# Variants of a minibinder against ATP synthase subunit delta

The target is ATP synthase subunit delta from Negativicoccus succinicivorans.

Target sequence: MKNNRELAKKYAAALLALAKETGTLEEVEQELAQIGEIVQQNPELTDFLRNQLISREAKKEVVERIFMQHLNPMVMRFLGVVIDRGRIALLPDIIDVYLELSHVERNIAEAQVRLAVDLTDEEETRLIRELTELTGKEIYLEKTIDPSILGGMIVTIGDRRIDGSLKRQLHEMKTTLLSEKHGIEVTNAI

Starting binder: SRLLREQKREARKFVLKAYRAIDRVAAQNPPGSPRPLRLSLKAFAREYRKRRRAVERVIRRAQ

Predicted structure:
């Protein structure tokens, strides 16, 4: 029964796609980890779910009664599908593959940048590099030009907002790290 | 077979008792808070162990 890894990848990929569409990758990850621990620590539940004398409808009803108030409805529905297909034995592998896929997916971060004036290509490259170093993630910039900003920039990555002081902080870091390029180009660009 | 039908009957009885036991935990929670997951799992496990003993008795009688 070790051939189930490929099937587990299909289930995990399907759940990941739904979590991406709804912006819930991390929430789903946390809920699956919780389910994995509970199943591991509660052998009566595991035995129940694997028992072929018990209908799939009854299994779903019990799982819903225990978990529904604690899970995203999408995760609850996903468990229902796993039960309907008779794939409960795959659940640990499904969780492991989902965690791996979610980690890779979440290592890409979109940075929303509001600017009074657009960046030069050199400034944009430096901003991406600095945000990559700060976050440890691959950065995609989404720029918006907003003339009402009286100078500087506002950067949002996920839940974090960096307002105004990023310009000074980046300039200070750049000046410290670059012996050949002084802060003149950054100052002139802003 | 008769043994299989009796085992299925016991499983159905268990399922109904499990529903009620879990629902009692939910009904006894303070308003506006989720029922403690741990209590629901304990209520289920207690009913499941009772069902297992009942099925064991059915099997012994068939021997």
């Amino acid at each position: 029964m070790k051939n189930n890894r490929e099937l587990a990848k299909k289930y995990a990929a399907a759940l990941l796609a739904l979590a991406k569409e709804t912006g819930t990758l991390e929430e789903v990850e946390q809920e699956l980890a919780q389910i994995g621990e509970i199943v591991q620590q509660n052998p009566e539940l595991t035995d129940f779910l694997r028992n072929q004398l018990i209908s799939r409808e009854a299994k779903k009803e019990v799982v819903e009664r225990i978990f529904m108030q604690h899970l995203n409805p999408m995760v609850m529905r996903f468990l229902g599908v796993v039960i309907d297909r008779g794939r409960i034995a795959l659940l640990p592998d499904i969780i492991d593959v989902y965690l791996e896929l979610s980690h890779v997916e979440r290592n890409i971060a979109e940075a929303q940048v509001r600017l009074a004036v657009d960046l030069t290509d050199e400034e944009e490259t430096r901003l991406i590099r600095e945000l990559t170093e700060l976050t440890g993630k691959e950065i995609y910039l989404e720029k918006t030009i907003d003339p009402s900003i009286l100078g500087g920039m506002i950067v949002t990555i996920g839940d974090r907002r960096i307002d105004g002081s990023l310009k000074r902080q980046l300039h200070e870091m750049k000046t410290t790290l670059l012996s050949e390029k002084h802060g003149i180009e950054v100052t002139n660009a802003i | 077979s008769r043994l299989l039908r009796e085992q299925k009957r016991e499983a159905r009885k268990f399922v109904l008792k499990a529903y009620r036991a879990i629902d009692r935990v939910a009904a006894q929670n303070p308003p506006g808070s989720p029922r403690p997951l741990r209590l629901s799992l304990k209520a289920f496990a207690r009913e499941y162990r009772k069902r297992r003993r009942a099925v064991e008795r059915v099997i012994r009688r068939a021997q």

Every structure here is computed, and every effect on binding is a prediction from the modelled interface, not a measurement.

1. We begin with A45H, in the binder's second helix, where alanine rests against the target's E44. Compared with the template, meaning the best design so far and here the starting one, the mutant is strongly disfavored by the calculation. Histidine keeps the contact and even adds a hydrogen bond to E44, so the contacts alone don't explain the loss. Its ring may simply be too bulky.

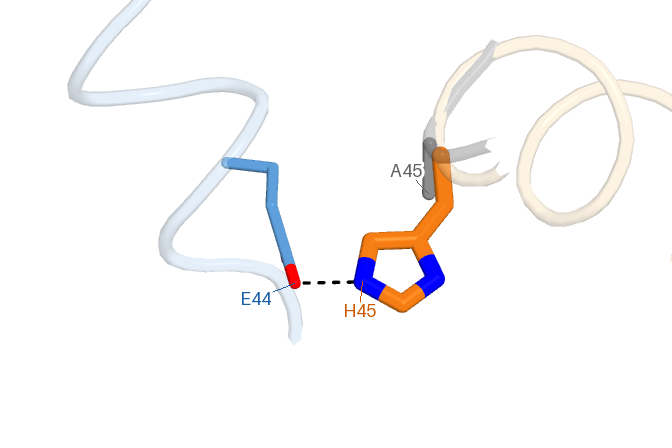
A45H beside target E44, with the old side chain in gray, the new one in orange and the target in blue. Dashes in these pictures mark polar contacts in a single prediction; some don't hold up in repeat predictions, and the text doesn't count them.

2. Further along that helix, R51T replaces an arginine that only grazes the target's N51 and L53. The modelled interface is essentially unchanged, and the template stays. Threonine makes no lasting contact with the target, which suggests that the arginine contributes little.

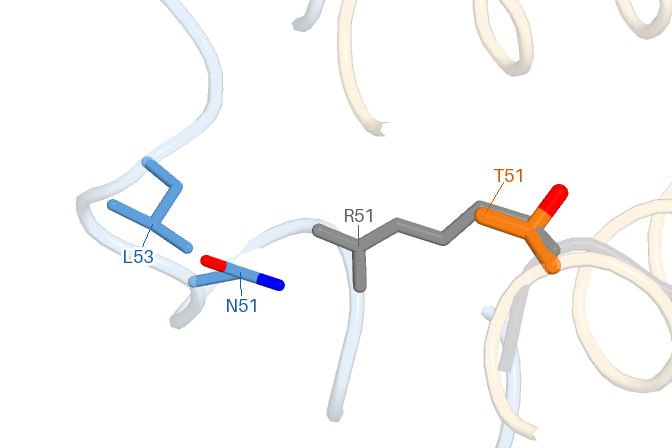
R51T with target residues N51 and L53.

3. L41K puts a lysine in the second helix, where leucine nestles against the target's I38, N42 and I66. The edit is predicted to impair binding severely, so leucine stays. The mutant cannot be placed reliably on the target, leaving no new contacts to read. The likely cause is the cost of burying a charge against two isoleucines.

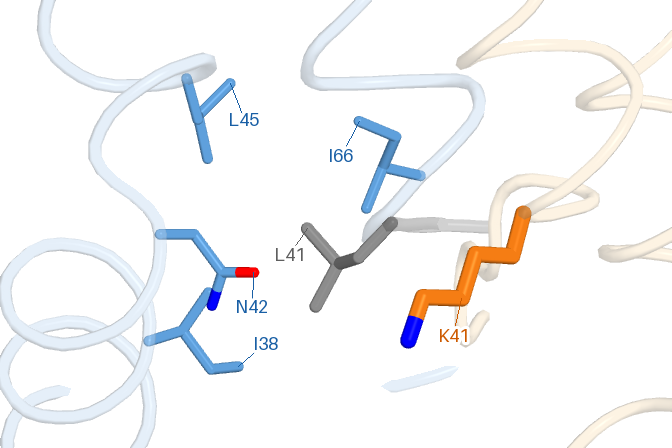
L41K laid onto the template's pose, with target residues I38, N42, L45 and I66.

4. Over in the first helix, Y19L changes a tyrosine that lies against the target's E61, V62 and R65. The modelled interface improves, and this mutant becomes the template. Leucine touches the same residues. Perhaps a compact aliphatic group fits more easily between the valine and the hydrocarbon stems of the charged side chains.

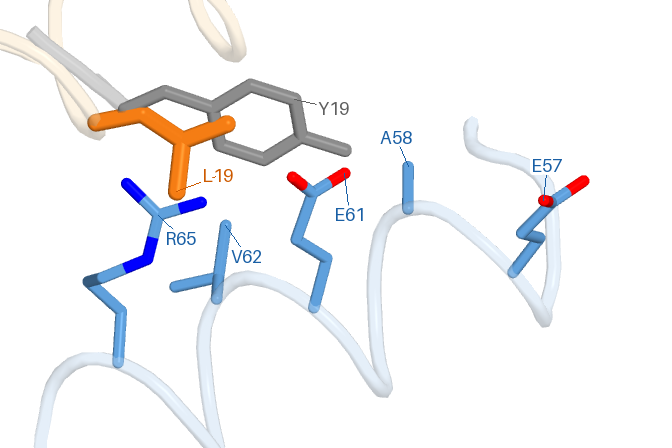
Y19L with target residues E57, A58, E61, V62 and R65.

5. P36E sits near the start of the second helix, where proline has no stable contact with the target. The calculation favors the edit, and it joins the template. Glutamate forms a hydrogen bond to the target's H70. Nearby, the backbone of binder G32 gains one to target Q69, while binder L37 loses contact with target I38 and I66. The benefit could come from the new bonds or from freeing the backbone of proline's constraint.

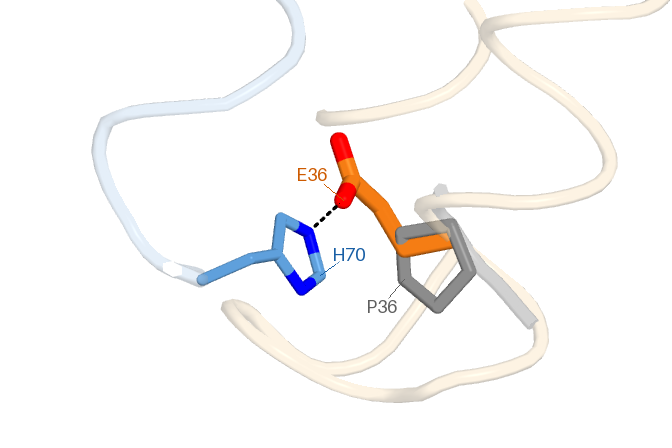
P36E with target residue H70.

6. At the same position, E36Q takes the charge off the glutamate that bonds to the target's H70. Predicted binding holds level, and the template keeps glutamate. Glutamine also makes a hydrogen bond to H70, so the negative charge appears dispensable.

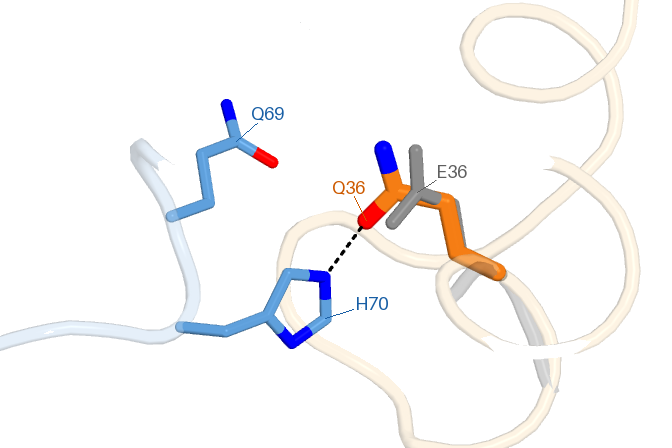
E36Q with target residues Q69 and H70.

7. K8L, in the first helix, replaces a lysine that leans on the target's L53. The calculation has no real preference, so lysine stays. Leucine meets L53 too, presumably doing what the lysine's hydrocarbon stem does. The bond from binder G32 to target Q69 disappears at no evident cost.

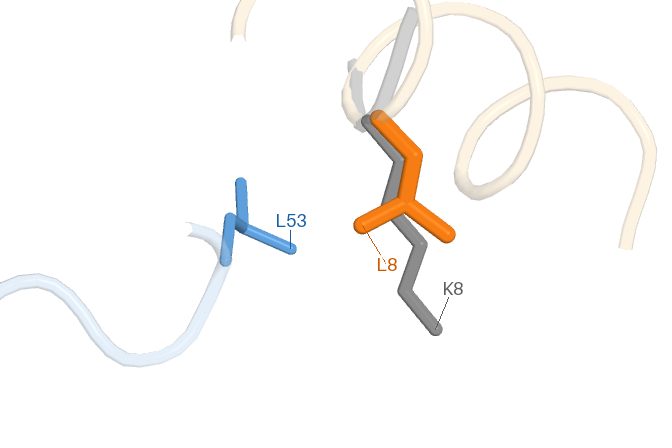
K8L with target residue L53.

8. One turn earlier, L4V shortens a leucine that just brushes the target's L53. The modelled interface is neither better nor worse, and the edit is not kept. Valine touches L53 just as lightly, and binder G32 again loses its bond to target Q69. This position seems too peripheral for the trim to matter.

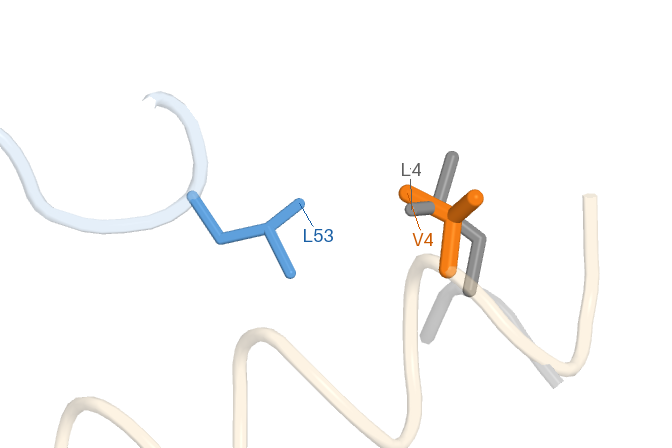
L4V with target residue L53.

9. In the loop between the binder's helices, S33A removes the hydroxyl of a serine in faint contact with the target's H70. The edit is predicted to be neutral, and the template stands. Alanine has the same faint contact, suggesting that the hydroxyl is not needed. Binder L37 regains target I66, while binder G32 lets go of target Q69.

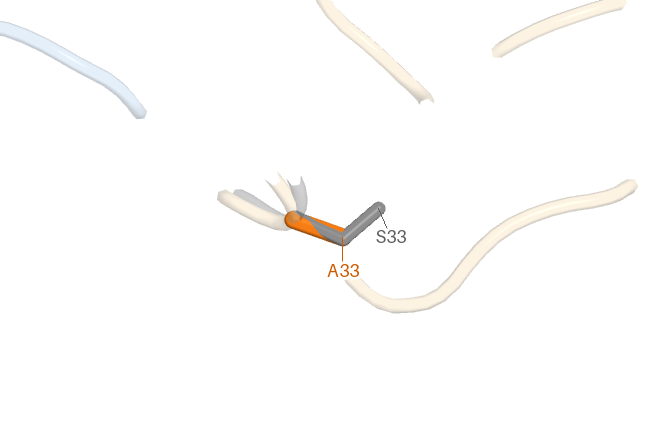
S33A, with no target residue close enough to be drawn.

10. Next door, G32Y puts an aromatic ring on a loop glycine whose backbone forms hydrogen bonds to the target's Q69 and H70. The modelled interface deteriorates sharply, and glycine stays. Tyrosine lies against Q69 without those bonds, and binder L37 recovers target I66. Other mutants shed the Q69 bond harmlessly, so the likelier cause is the lost H70 bond or a loop shape that needs glycine's flexibility.

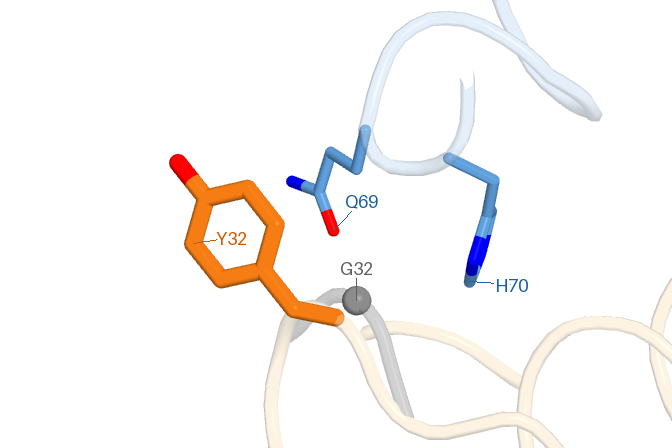
G32Y with target residues Q69 and H70.

11. Back in the first helix, D23Y replaces an aspartate that sits against the target's R65 and forms a salt bridge with it. This mutant is disfavored by the calculation and is set aside. Tyrosine hardly reaches R65. The loss probably reflects giving up a charge pair for a ring that finds little to rest on.

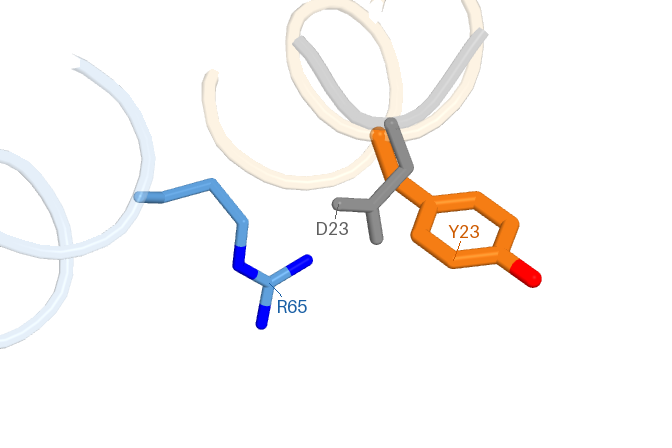
D23Y with target residue R65.

12. Beside it, I22V trims an isoleucine in contact with the target's R65 and I66. Predicted binding is about the same, so isoleucine remains. Valine reaches both residues, although binder G32 loses its bond to target Q69. A slightly smaller hydrophobic side chain is apparently enough here.

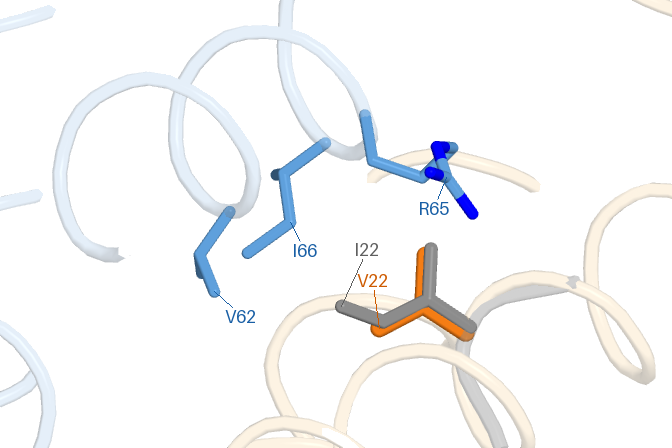
I22V with target residues V62, R65 and I66.

13. E36M returns us to the second helix, exchanging the glutamate bonded to target H70 for a nonpolar side chain. The calculation rates mutant and template alike, and glutamate stays. Methionine only skims the target's Q69 and H70, with no hydrogen bond. Since glutamate, glutamine and methionine all serve, the earlier gain probably owes more to removing proline than to bonding with H70.

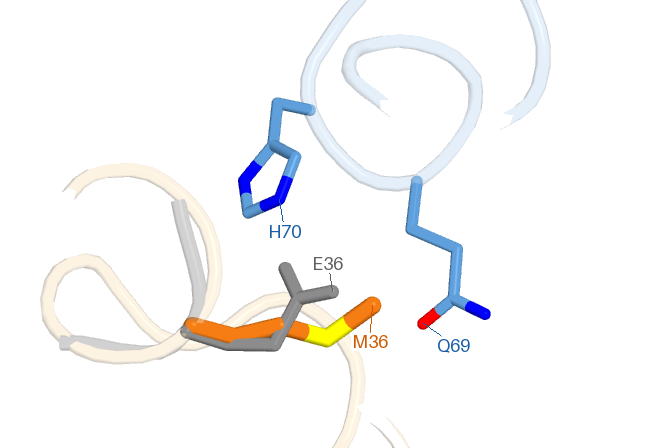
E36M with target residues Q69 and H70.

14. Later in that helix, R52L replaces an arginine in marginal contact with the target's D47. The modelled interface holds steady, and the edit is not carried forward. Leucine finds no consistent partner on the target, so this arginine seems to add little in the present template.

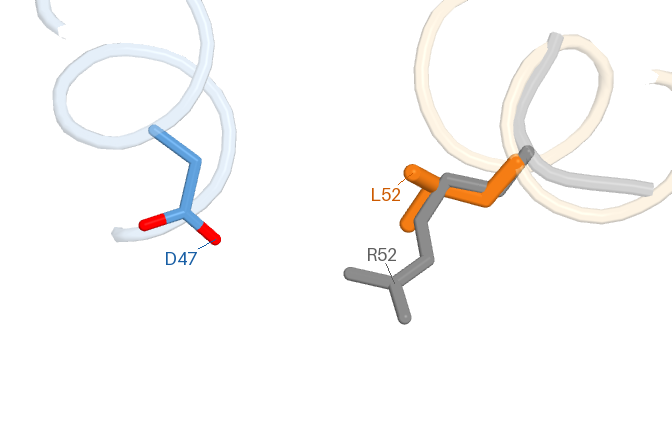
R52L with target residue D47.

15. I22L moves the branch point of the first-helix isoleucine that meets the target's R65 and I66. No real change in binding is predicted, and the template is retained. Leucine keeps both contacts, while binder D23 lies less closely against R65 but holds its salt bridge. Taken with valine, this suggests that the exact aliphatic shape matters little.

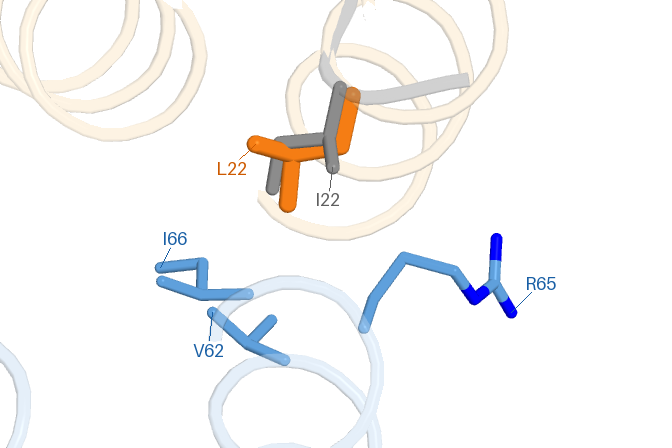
I22L with target residues V62, R65 and I66.

16. A45Y revisits the second-helix alanine that rests on the target's E44. The edit is predicted to impair binding greatly, and alanine stays. Tyrosine still contacts E44, and binder F14 picks up target I54, so no lost contact accounts for the result. Histidine and tyrosine both fare badly here, which points to a lack of room for a ring.

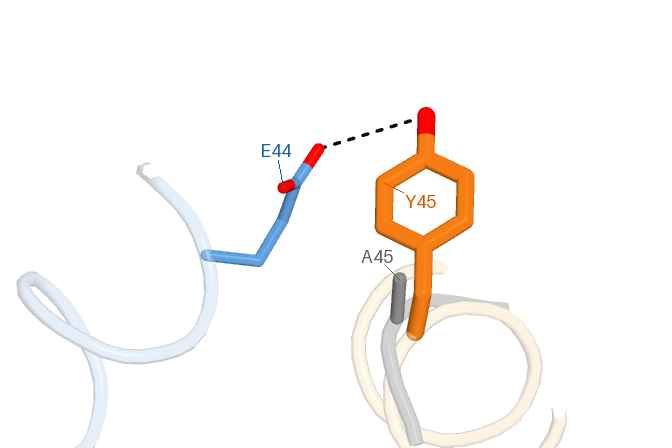
A45Y with target residue E44.

17. R51F places a phenylalanine in the second helix, where arginine lightly touches the target's N51 and L53. The mutant is favored by the calculation and becomes the template. The ring itself only grazes target N51, L53 and I54. Elsewhere, though, binder A11 now meets target L53, binder F14 meets target I54, and binder Y48 forms a hydrogen bond to target D47. Because threonine here is neutral, removing the charge seems insufficient; a large nonpolar group may help the neighboring residues settle against this target loop.

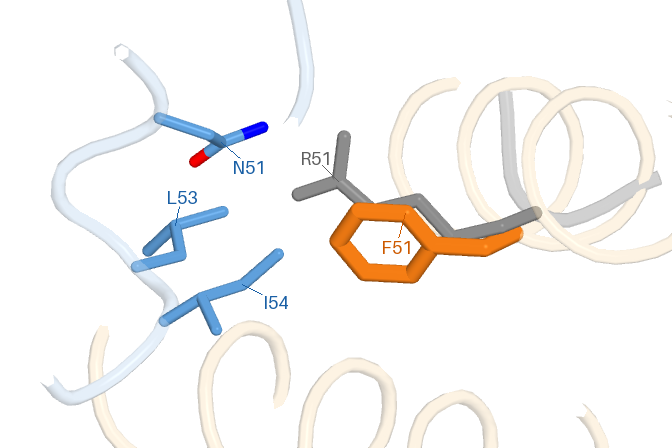
R51F with target residues N51, L53 and I54.

The best design overall carries Y19L, P36E and R51F. The calculation strongly favors it over the start, and its interface is predicted with confidence.

Final binder: SRLLREQKREARKFVLKALRAIDRVAAQNPPGSPRELRLSLKAFAREYRKFRRAVERVIRRAQ

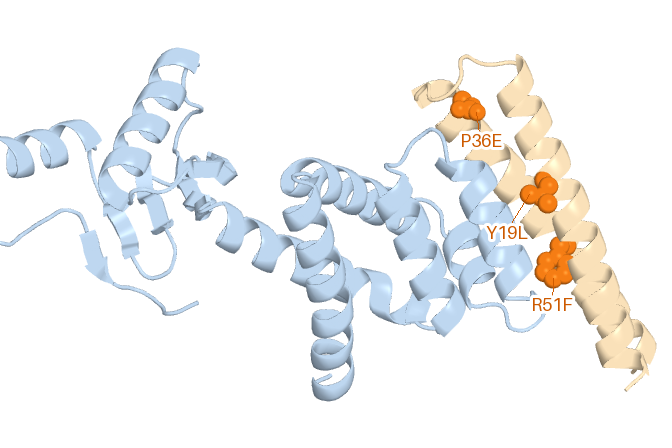
The whole final complex, with the target in pale blue, the binder in pale orange and the side chains that differ from the start as orange spheres.

So what does this target want from a binder? The predictions favor a nonpolar core, with binder L41 against target I38 and I66, leucine over tyrosine at binder position 19, and isoleucine, valine or leucine at 22. The binder's aromatic F14, F44 and Y48 gather around target F48 in the model, although no mutant tests them. At the edge, phenylalanine is preferred at binder position 51, near target L53 and I54.

Around that core, the predictions favor aspartate at binder position 23 to pair with target R65, glycine at 32 in the loop, and a small alanine at 45. Position 36 accepts glutamate, glutamine or methionine. The things to avoid, by these calculations, are proline at 36, trading the salt bridge at 23 for tyrosine, and above all lysine at 41 or a bulky ring at 32 or 45.